# Side-chain swaps in a nanobody against a FeoA-like domain

The target was a ferrous iron transporter FeoA-like domain-containing protein from Verrucomicrobiota, possibly a single domain of it.

Target sequence: MSKDSTTTASMTLADVAPMKKARIRALQDDFAPYERQRLIDLGAVPGTEVQVRGAAAFGGLRAYGLRGAIIGLRQQQAQRILVEEVA

Starting nanobody (VHH): QVQLVESGGGVVQTGDSLMLSCTVSGHIPSNAIYGWFRQTPRKQREFVAAISRSNGATIYGNSVKGRFTVSRDNAKNMVYLRMNSLKPEDTAVYFCAVWSPGGIVLNSPSSYAYWGQGTQVTVSS

Modelled complex:
């Protein structure tokens, strides 16, 4: 099952299904430095749990719950946040 | 360039229902996001709900989920907040607002560019 092993090795926040949770492993270095720092300041750091708060886009964003904040991220931004599944 | 006016506030009793309306005027992008917030005198504005203009998707604050329903009528440029099972803790000035394109945090007042003047809701015990 090549898809499962590949997905596990490089899972991103964009891959998390609606209403599911994940834990942040890292933010990739290819963020613009200002955007990366804003996410870190909001608590998007290794170890933090993130939950998809809905499937529907909000003005071109997806909504994610993180430490009480509801963060809107574009798909490209979510693709730059490495995560692991939470059981 | 966007103006918002809330209405429908008033004094009600615990357990009652009330519907707030927000009239939105000016240029409203198809991908706009509307928010409802509330504020008491000693606290910062608390997020209540948000709704996407384009597809009606909703998000609710934890304290109101299951009791409040946000909706919109794009033909009339109206946003609504139906509040059921009201509690004294829901007493506040309620504001409607429009999301700033540069905003990131949906439940933060700083992510919203335009605000109404507010309408008072008072829930007596």
């Amino acid at each position: 099952m090549s898809k499962d092993s590949t997905t596990t090795a490089s899972m991103t926040l964009a891959d998390v299904a609606p209403m599911k949770k994940a834990r942040i492993r890292a933010l990739q270095d290819d963020f613009a430095p200002y955007e990366r720092q804003r996410l870190i300041d909001l608590g998007a750091v290794p170890g933090t749990e993130v939950q998809v708060r809905g499937a529907a886009a909000f003005g071109g964003l997806r909504a994610y719950g993180l430490r009480g904040a509801i963060i809107g991220l574009r798909q490209q931004q979510a693709q730059r946040i490495l995560v692991e599944e939470v059981a | 360039q966007v103006q918002l006016v809330e209405s429908g506030g008033g004094v009600v009793q615990t357990g009652d229902s009330l519907m707030l309306s927000c009239t939105v005027s000016g240029h409203i992008p198809s991908n706009a996001i509307y928010g409802w917030f509330r504020q008491t005198p000693r606290k910062q504005r608390e997020f209540v709900a948000a709704i996407s203009r384009s597809n009606g998707a909703t998000i609710y604050g934890n304290s109101v989920k299951g009791r409040f329903t946000v909706s919109r009528d794009n033909a009339k440029n109206m946003v609504y907040l139906r509040m059921n099972s009201l509690k004294p803790e829901d007493t506040a000035v309620y504001f409607c607002a429009v999301w700033s394109p540069g905003g990131i945090v949906l439940n933060s007042p700083s992510s919203y560019a335009y605000w109404g003047q507010g309408t008072q809701v008072t829930v007596s015990s």

Residues are numbered sequentially along each chain, not by an antibody scheme. All structures and binding effects here are computational estimates that only experiment could confirm.

The site comprised target R38 and L42 in helices, A63 and A69 through G72 in strands, and R53, A56 through G59, L61 and G68 in loops. The nanobody's CDR1 and CDR2 gathered around target F58, while CDR3 ran alongside the strand containing target I70. Each round made one swap in the current lead, initially the starting nanobody, and was judged against it.

## Round 1: A113K

A113K was predicted to leave binding about the same. Neither alanine nor the longer, positively charged lysine made steady contact with the target from this CDR3 position, so the new charge apparently had no partner. The starting design remained the lead.

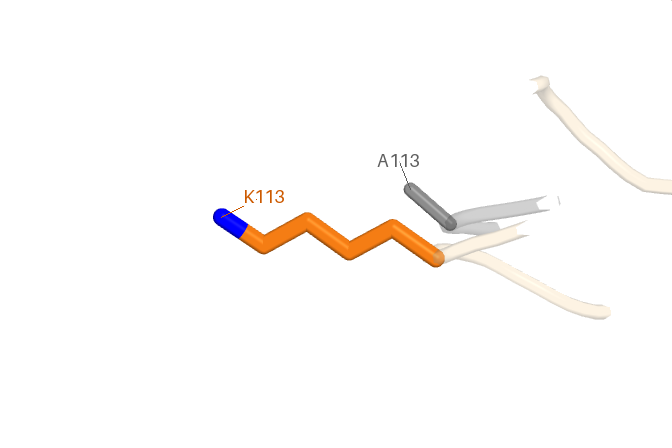
Binder swap A113K, with the old side chain gray and the new one orange; target residues, blue in these close-ups, are too distant to appear. These views use one predicted model apiece and draw its polar contacts as dashes; the discussion ignores those that don't recur across predictions.

## Round 2: P109A

Little change in binding was expected from P109A, and it was not kept. Replacing proline frees the backbone, but this CDR3 position had no lasting target contact before or after. The loop seemed not to depend on the ring's rigidity.

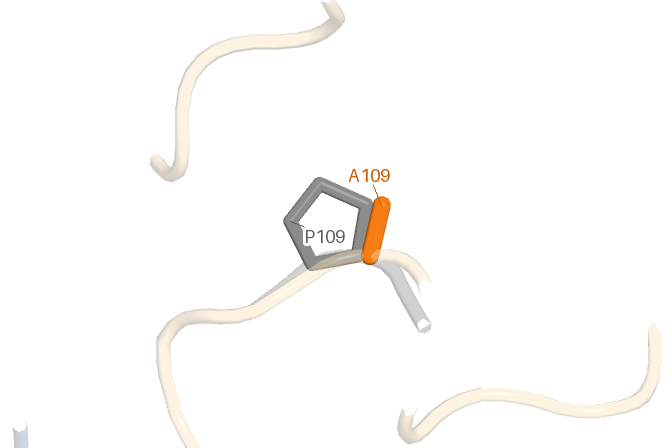
Binder swap P109A, with no target residue near enough to draw.

## Round 3: I33V

I33V was predicted to weaken binding and was dropped. In CDR1, isoleucine lay against target F58 and G59. Valine, one carbon smaller, still met F58 but no longer reached G59, suggesting that the extra length helped fill the space beside this target loop.

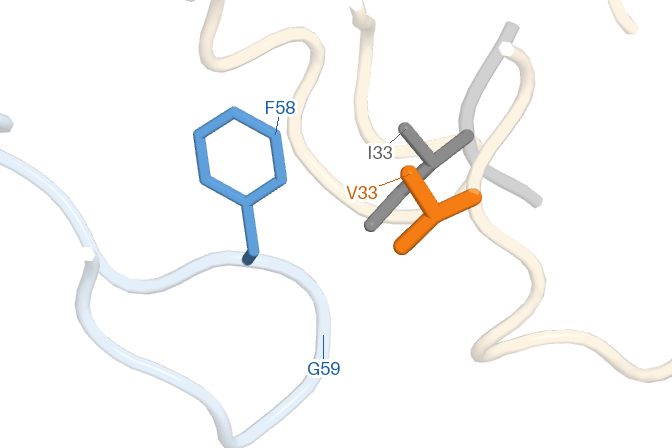
Binder swap I33V beside target F58 and G59.

## Round 4: I33Y

I33Y was also expected to hurt. Tyrosine exchanged the contacts with target F58 and G59 for one with L61. Binder S52 lost its packing on F58, although binder L106 gained contact with target I71. With valine apparently too short and tyrosine too bulky, the lead kept isoleucine.

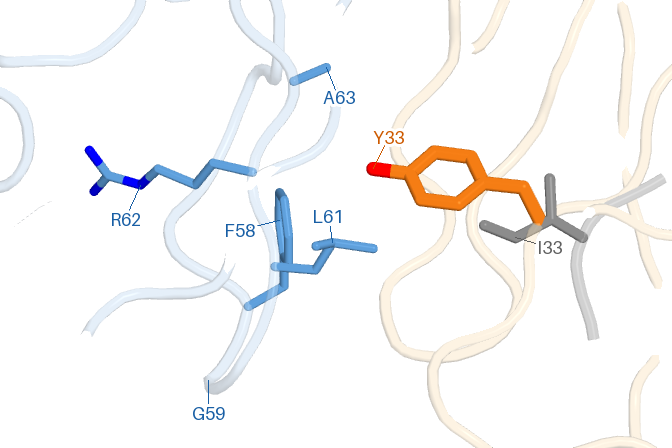
Binder swap I33Y with target F58, G59, L61, R62 and A63.

## Round 5: L106W

A large loss of binding was predicted for L106W, which was rejected. This CDR3 leucine packed against target A63 and I70, and its backbone hydrogen-bonded to that of I70. The tryptophan variant could not be placed reliably on the target. Its broad ring may not fit where the backbones lie so close.

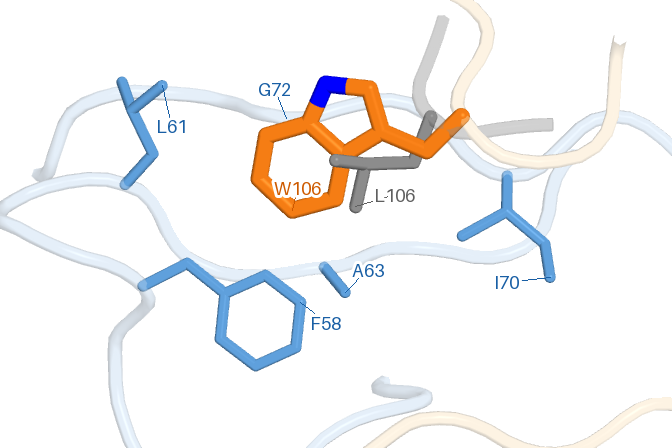
Binder swap L106W with target F58, L61, A63, I70 and G72.

## Round 6: N107E

N107E was expected to hurt badly and was set aside. The CDR3 asparagine hydrogen-bonded to the backbone of target G68 and I70 while resting on A69 and I70. With glutamate, no dependable bound arrangement emerged. An amide can both donate and accept hydrogen bonds, whereas the longer, charged carboxylate only accepts them.

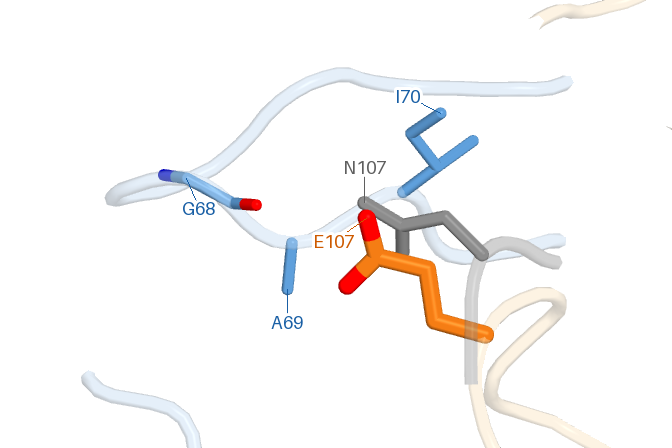
Binder swap N107E beside target G68, A69 and I70.

## Round 7: N107G

N107G, too, was predicted to weaken binding sharply, leaving the nanobody's placement uncertain. Glycine adds neither charge nor bulk, but it removes the amide that faced the target backbone. This suggested that asparagine made a contribution of its own, and it stayed in the lead.

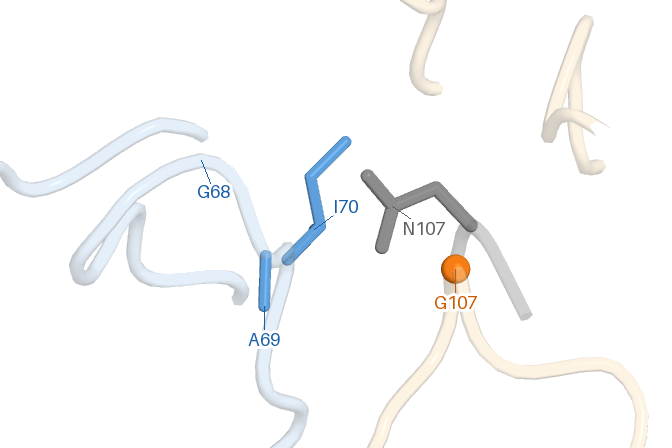
Binder swap N107G beside target G68, A69 and I70.

## Round 8: G103S

G103S was predicted to strengthen binding and became the current lead. Neither residue held a steady target contact in this comparison, so direct contacts did not explain the gain. Serine is less flexible than glycine and may have steadied CDR3 just ahead of the strand-pairing segment at binder positions 104 to 107.

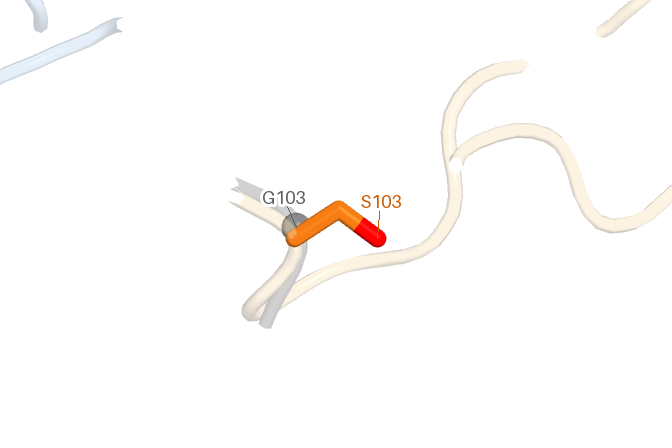
Binder swap G103S, with no target residue close enough to show.

## Round 9: I59A

Made in the G103S lead, I59A was expected to hurt severely and was discarded. This CDR2 isoleucine touched both target F58 and I70, bridging the loop and the strand. Alanine gave no trustworthy model of the complex, plausibly because its methyl group left that hydrophobic space unfilled.

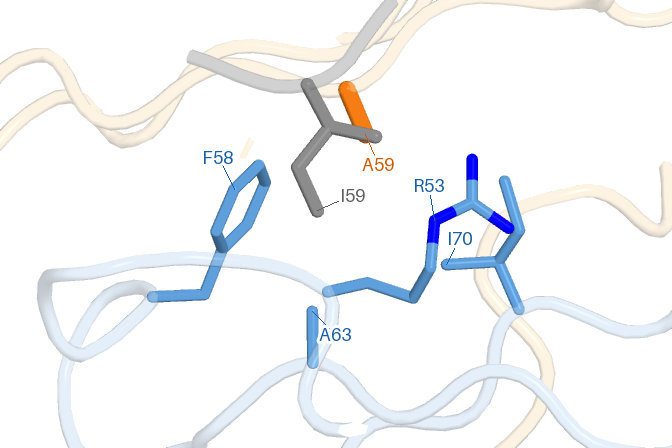
Binder swap I59A with target R53, F58, A63 and I70.

## Round 10: G102L

Weaker binding was predicted for G102L, so glycine stayed. Both residues only grazed target R38 from CDR3, and the contacts offered no explanation. Leucine may have restricted a bend in the loop while finding no useful packing in return.

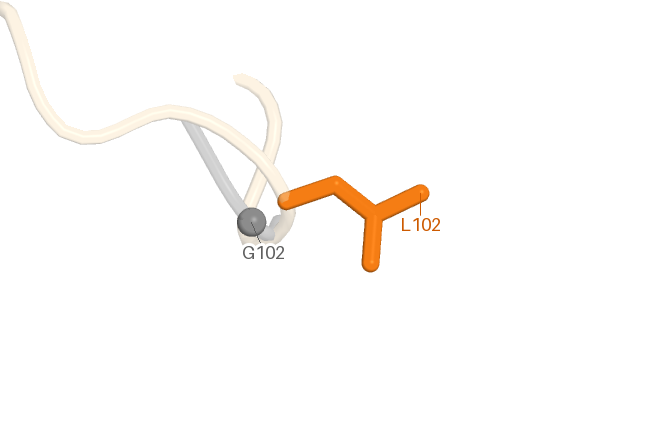
Binder swap G102L, with no target residue within drawing range.

## Round 11: S52I

S52I was predicted to weaken binding greatly and was not adopted. In the current lead, this CDR2 serine packed on target F58 and hydrogen-bonded to the backbone of G59. Isoleucine, which has no hydroxyl, kept neither interaction. Binder I33 also lost F58, and binder N55 lost its hydrogen bond to the backbone of target A57, as though the larger side chain had pushed the target loop away.

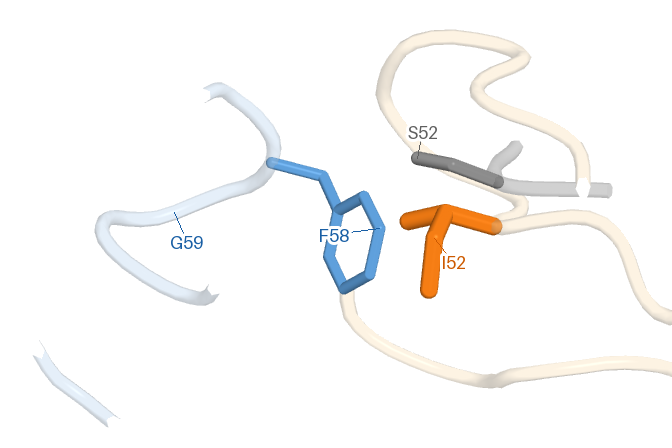
Binder swap S52I beside target F58 and G59.

## Round 12: S52H

S52H was likewise expected to hurt a great deal. Histidine can form hydrogen bonds, yet it lost the bond to target G59 and merely brushed F58. Together, the swaps at this position suggested that polarity was not enough and the side chain also had to be small. Serine was retained.

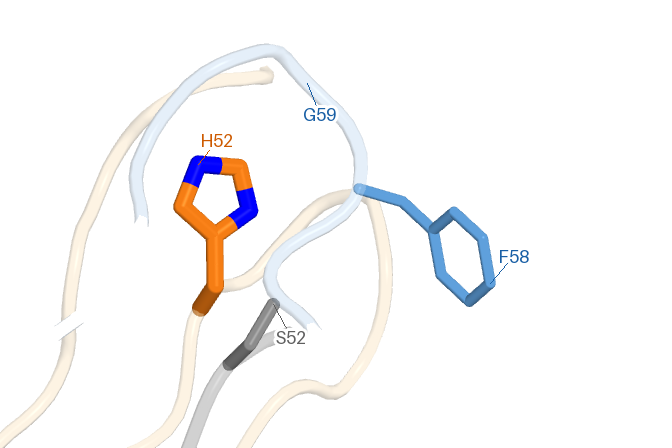
Binder swap S52H beside target F58 and G59.

## Round 13: I59F

Much weaker binding was predicted for I59F, and the lead was unchanged. Phenylalanine is hydrophobic like the isoleucine that lay against target F58 and I70, but it yielded no convincing bound structure. Given the alanine result, this space appeared to call for a medium-sized aliphatic side chain.

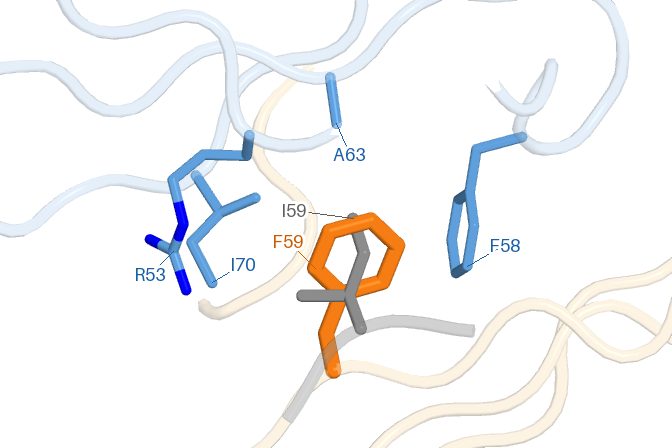
Binder swap I59F with target R53, F58, A63 and I70.

## Round 14: N107W

N107W was expected to hurt heavily and was rejected. With a large ring replacing the amide that bonded to target G68 and I70, the complex could not be modelled with confidence. Charged, minimal and bulky replacements had all fared similarly, pointing to asparagine's particular reach and hydrogen-bonding pattern.

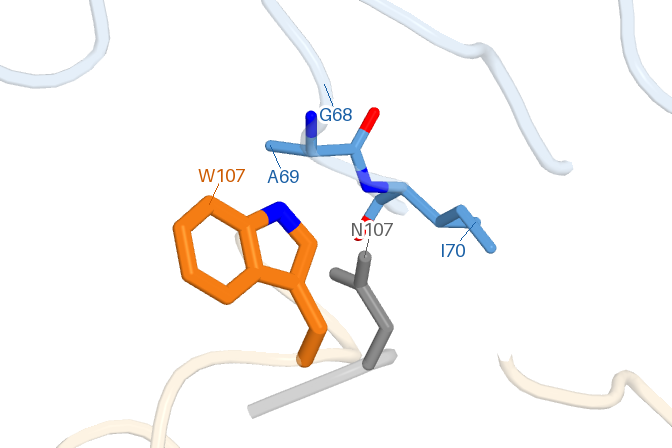
Binder swap N107W beside target G68, A69 and I70.

## Round 15: W99Y

W99Y was predicted to strengthen binding, making G103S/W99Y the current lead. Tryptophan near the start of CDR3 had packed against target L61, whereas tyrosine only skimmed it. The reduced contact did not account for the gain. The smaller aromatic ring may have fitted better among the nanobody's own loops.

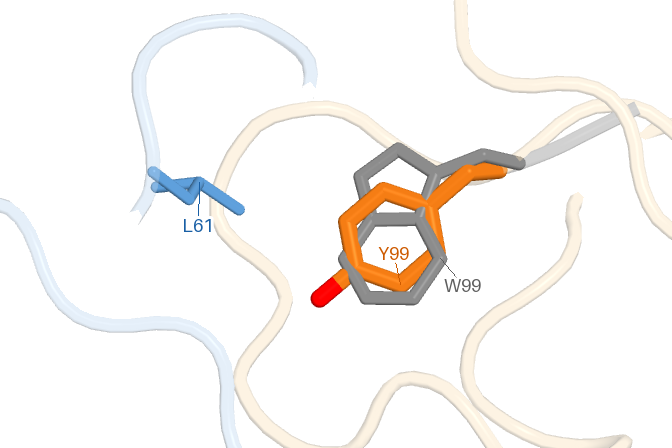
Binder swap W99Y near target L61.

## Round 16: A57W

A57W was predicted to weaken binding markedly, so alanine was kept. This small CDR2 residue sat against target F58, but tryptophan made only glancing contact with target A55 and L61. Binder I33 lost its packing on target G59, A50 its packing on F58, and S52 its hydrogen bond to G59. The added bulk probably disrupted the pocket around F58.

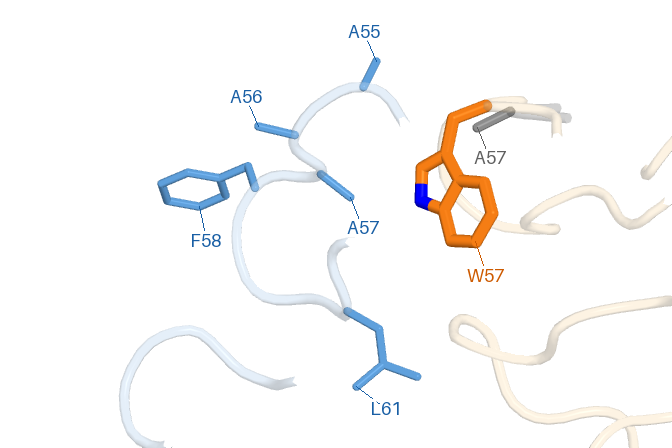
Binder swap A57W with target A55, A56, A57, F58 and L61.

## Round 17: I104N

I104N was expected to hurt and was dropped. In the current lead, this CDR3 isoleucine packed on target R38, L42 and I71 and paired its backbone with G72. Asparagine kept the R38, L42 and G72 contacts and added a hydrogen bond to R38. However, it lost I71, and binder V105 lost target L42. The new polar bond apparently did not repay the lost hydrophobic packing.

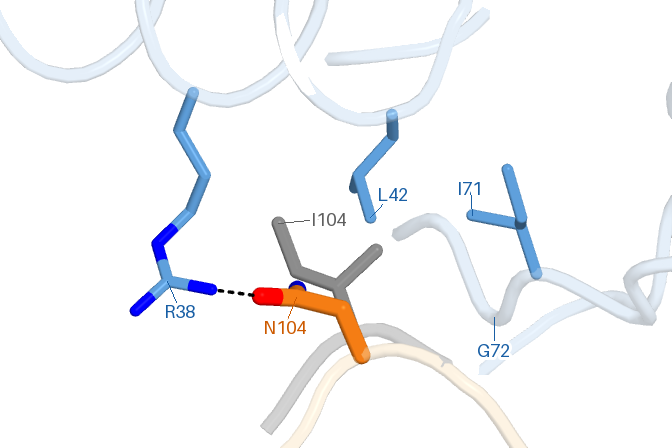
Binder swap I104N with target R38, L42, I71 and G72.

## Round 18: S103T

S103T was predicted to weaken binding, and serine remained. In the current lead, serine lightly touched target R38, while threonine made no steady contact. So faint a contact explained little. If serine helped by shaping the loop, threonine's branched side chain may have favored a less suitable shape.

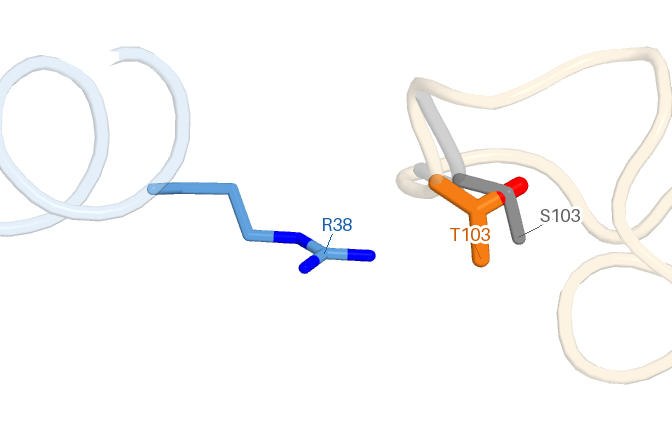
Binder swap S103T near target R38.

## Round 19: Y99S

Y99S was expected to hurt substantially and was not kept. Serine gave up tyrosine's light touch on target L61, and the losses spread: binder I33 no longer packed on target G59, nor A50 and S52 on F58. A ring at position 99 therefore seemed to support the neighboring pocket, with tyrosine fitting better than tryptophan and serine too small to serve.

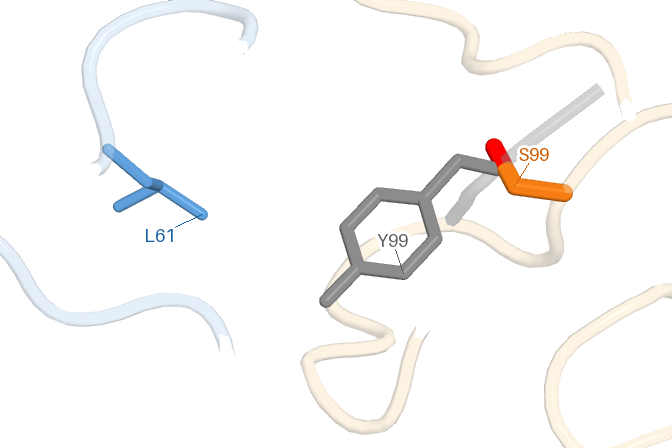
Binder swap Y99S near target L61.

## The final design: G103S/W99Y

The best design overall carried G103S/W99Y. It was predicted to bind far better than the starting nanobody, although confidence in its modelled interface was only moderate.

Final sequence: QVQLVESGGGVVQTGDSLMLSCTVSGHIPSNAIYGWFRQTPRKQREFVAAISRSNGATIYGNSVKGRFTVSRDNAKNMVYLRMNSLKPEDTAVYFCAVYSPGSIVLNSPSSYAYWGQGTQVTVSS

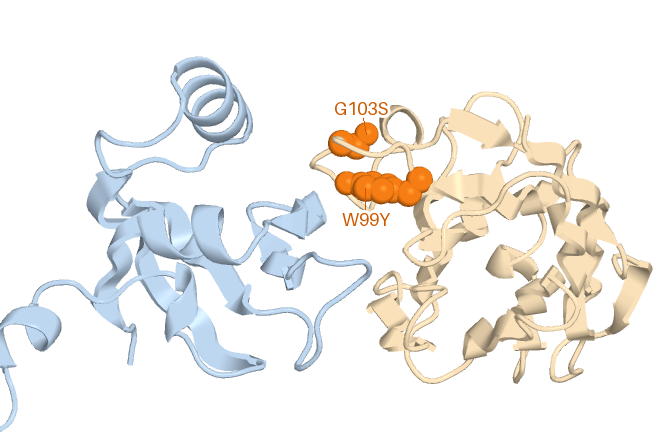
The final complex, with the target pale blue, the nanobody pale orange and the side chains of Y99 and S103 as orange spheres.

## What this target wants from a binder

The predictions favor a close-fitting pocket around target F58. Binder I33 and I59 supply medium-sized hydrophobic side chains, and A50, S52 and A57 line the pocket with small ones. S52 and N55 hydrogen-bond to the target loop's backbone, and the backbone of framework Y60 bonds to target R53.

They also favor a CDR3 that pairs with the target strand. Binder I104 and L106 bond backbone to backbone with target G72 and I70 while providing aliphatic packing, and V105 covers target L42. At position 107, asparagine is preferred for its hydrogen bonds to the backbone of target G68 and I70. Beside the interface, the preferred residues are tyrosine at 99, glycine at 102 and serine at 103, probably for their effect on loop shape.

By these predictions, a design should avoid large rings at binder positions 33, 52, 57, 59, 106 and 107, smaller side chains at 33 and 59, and loss of the ring at 99. Giving up the small hydroxyl side chain at 52 or the amide at 107 is also disfavored, as is trading hydrophobic packing at 104 for a polar contact.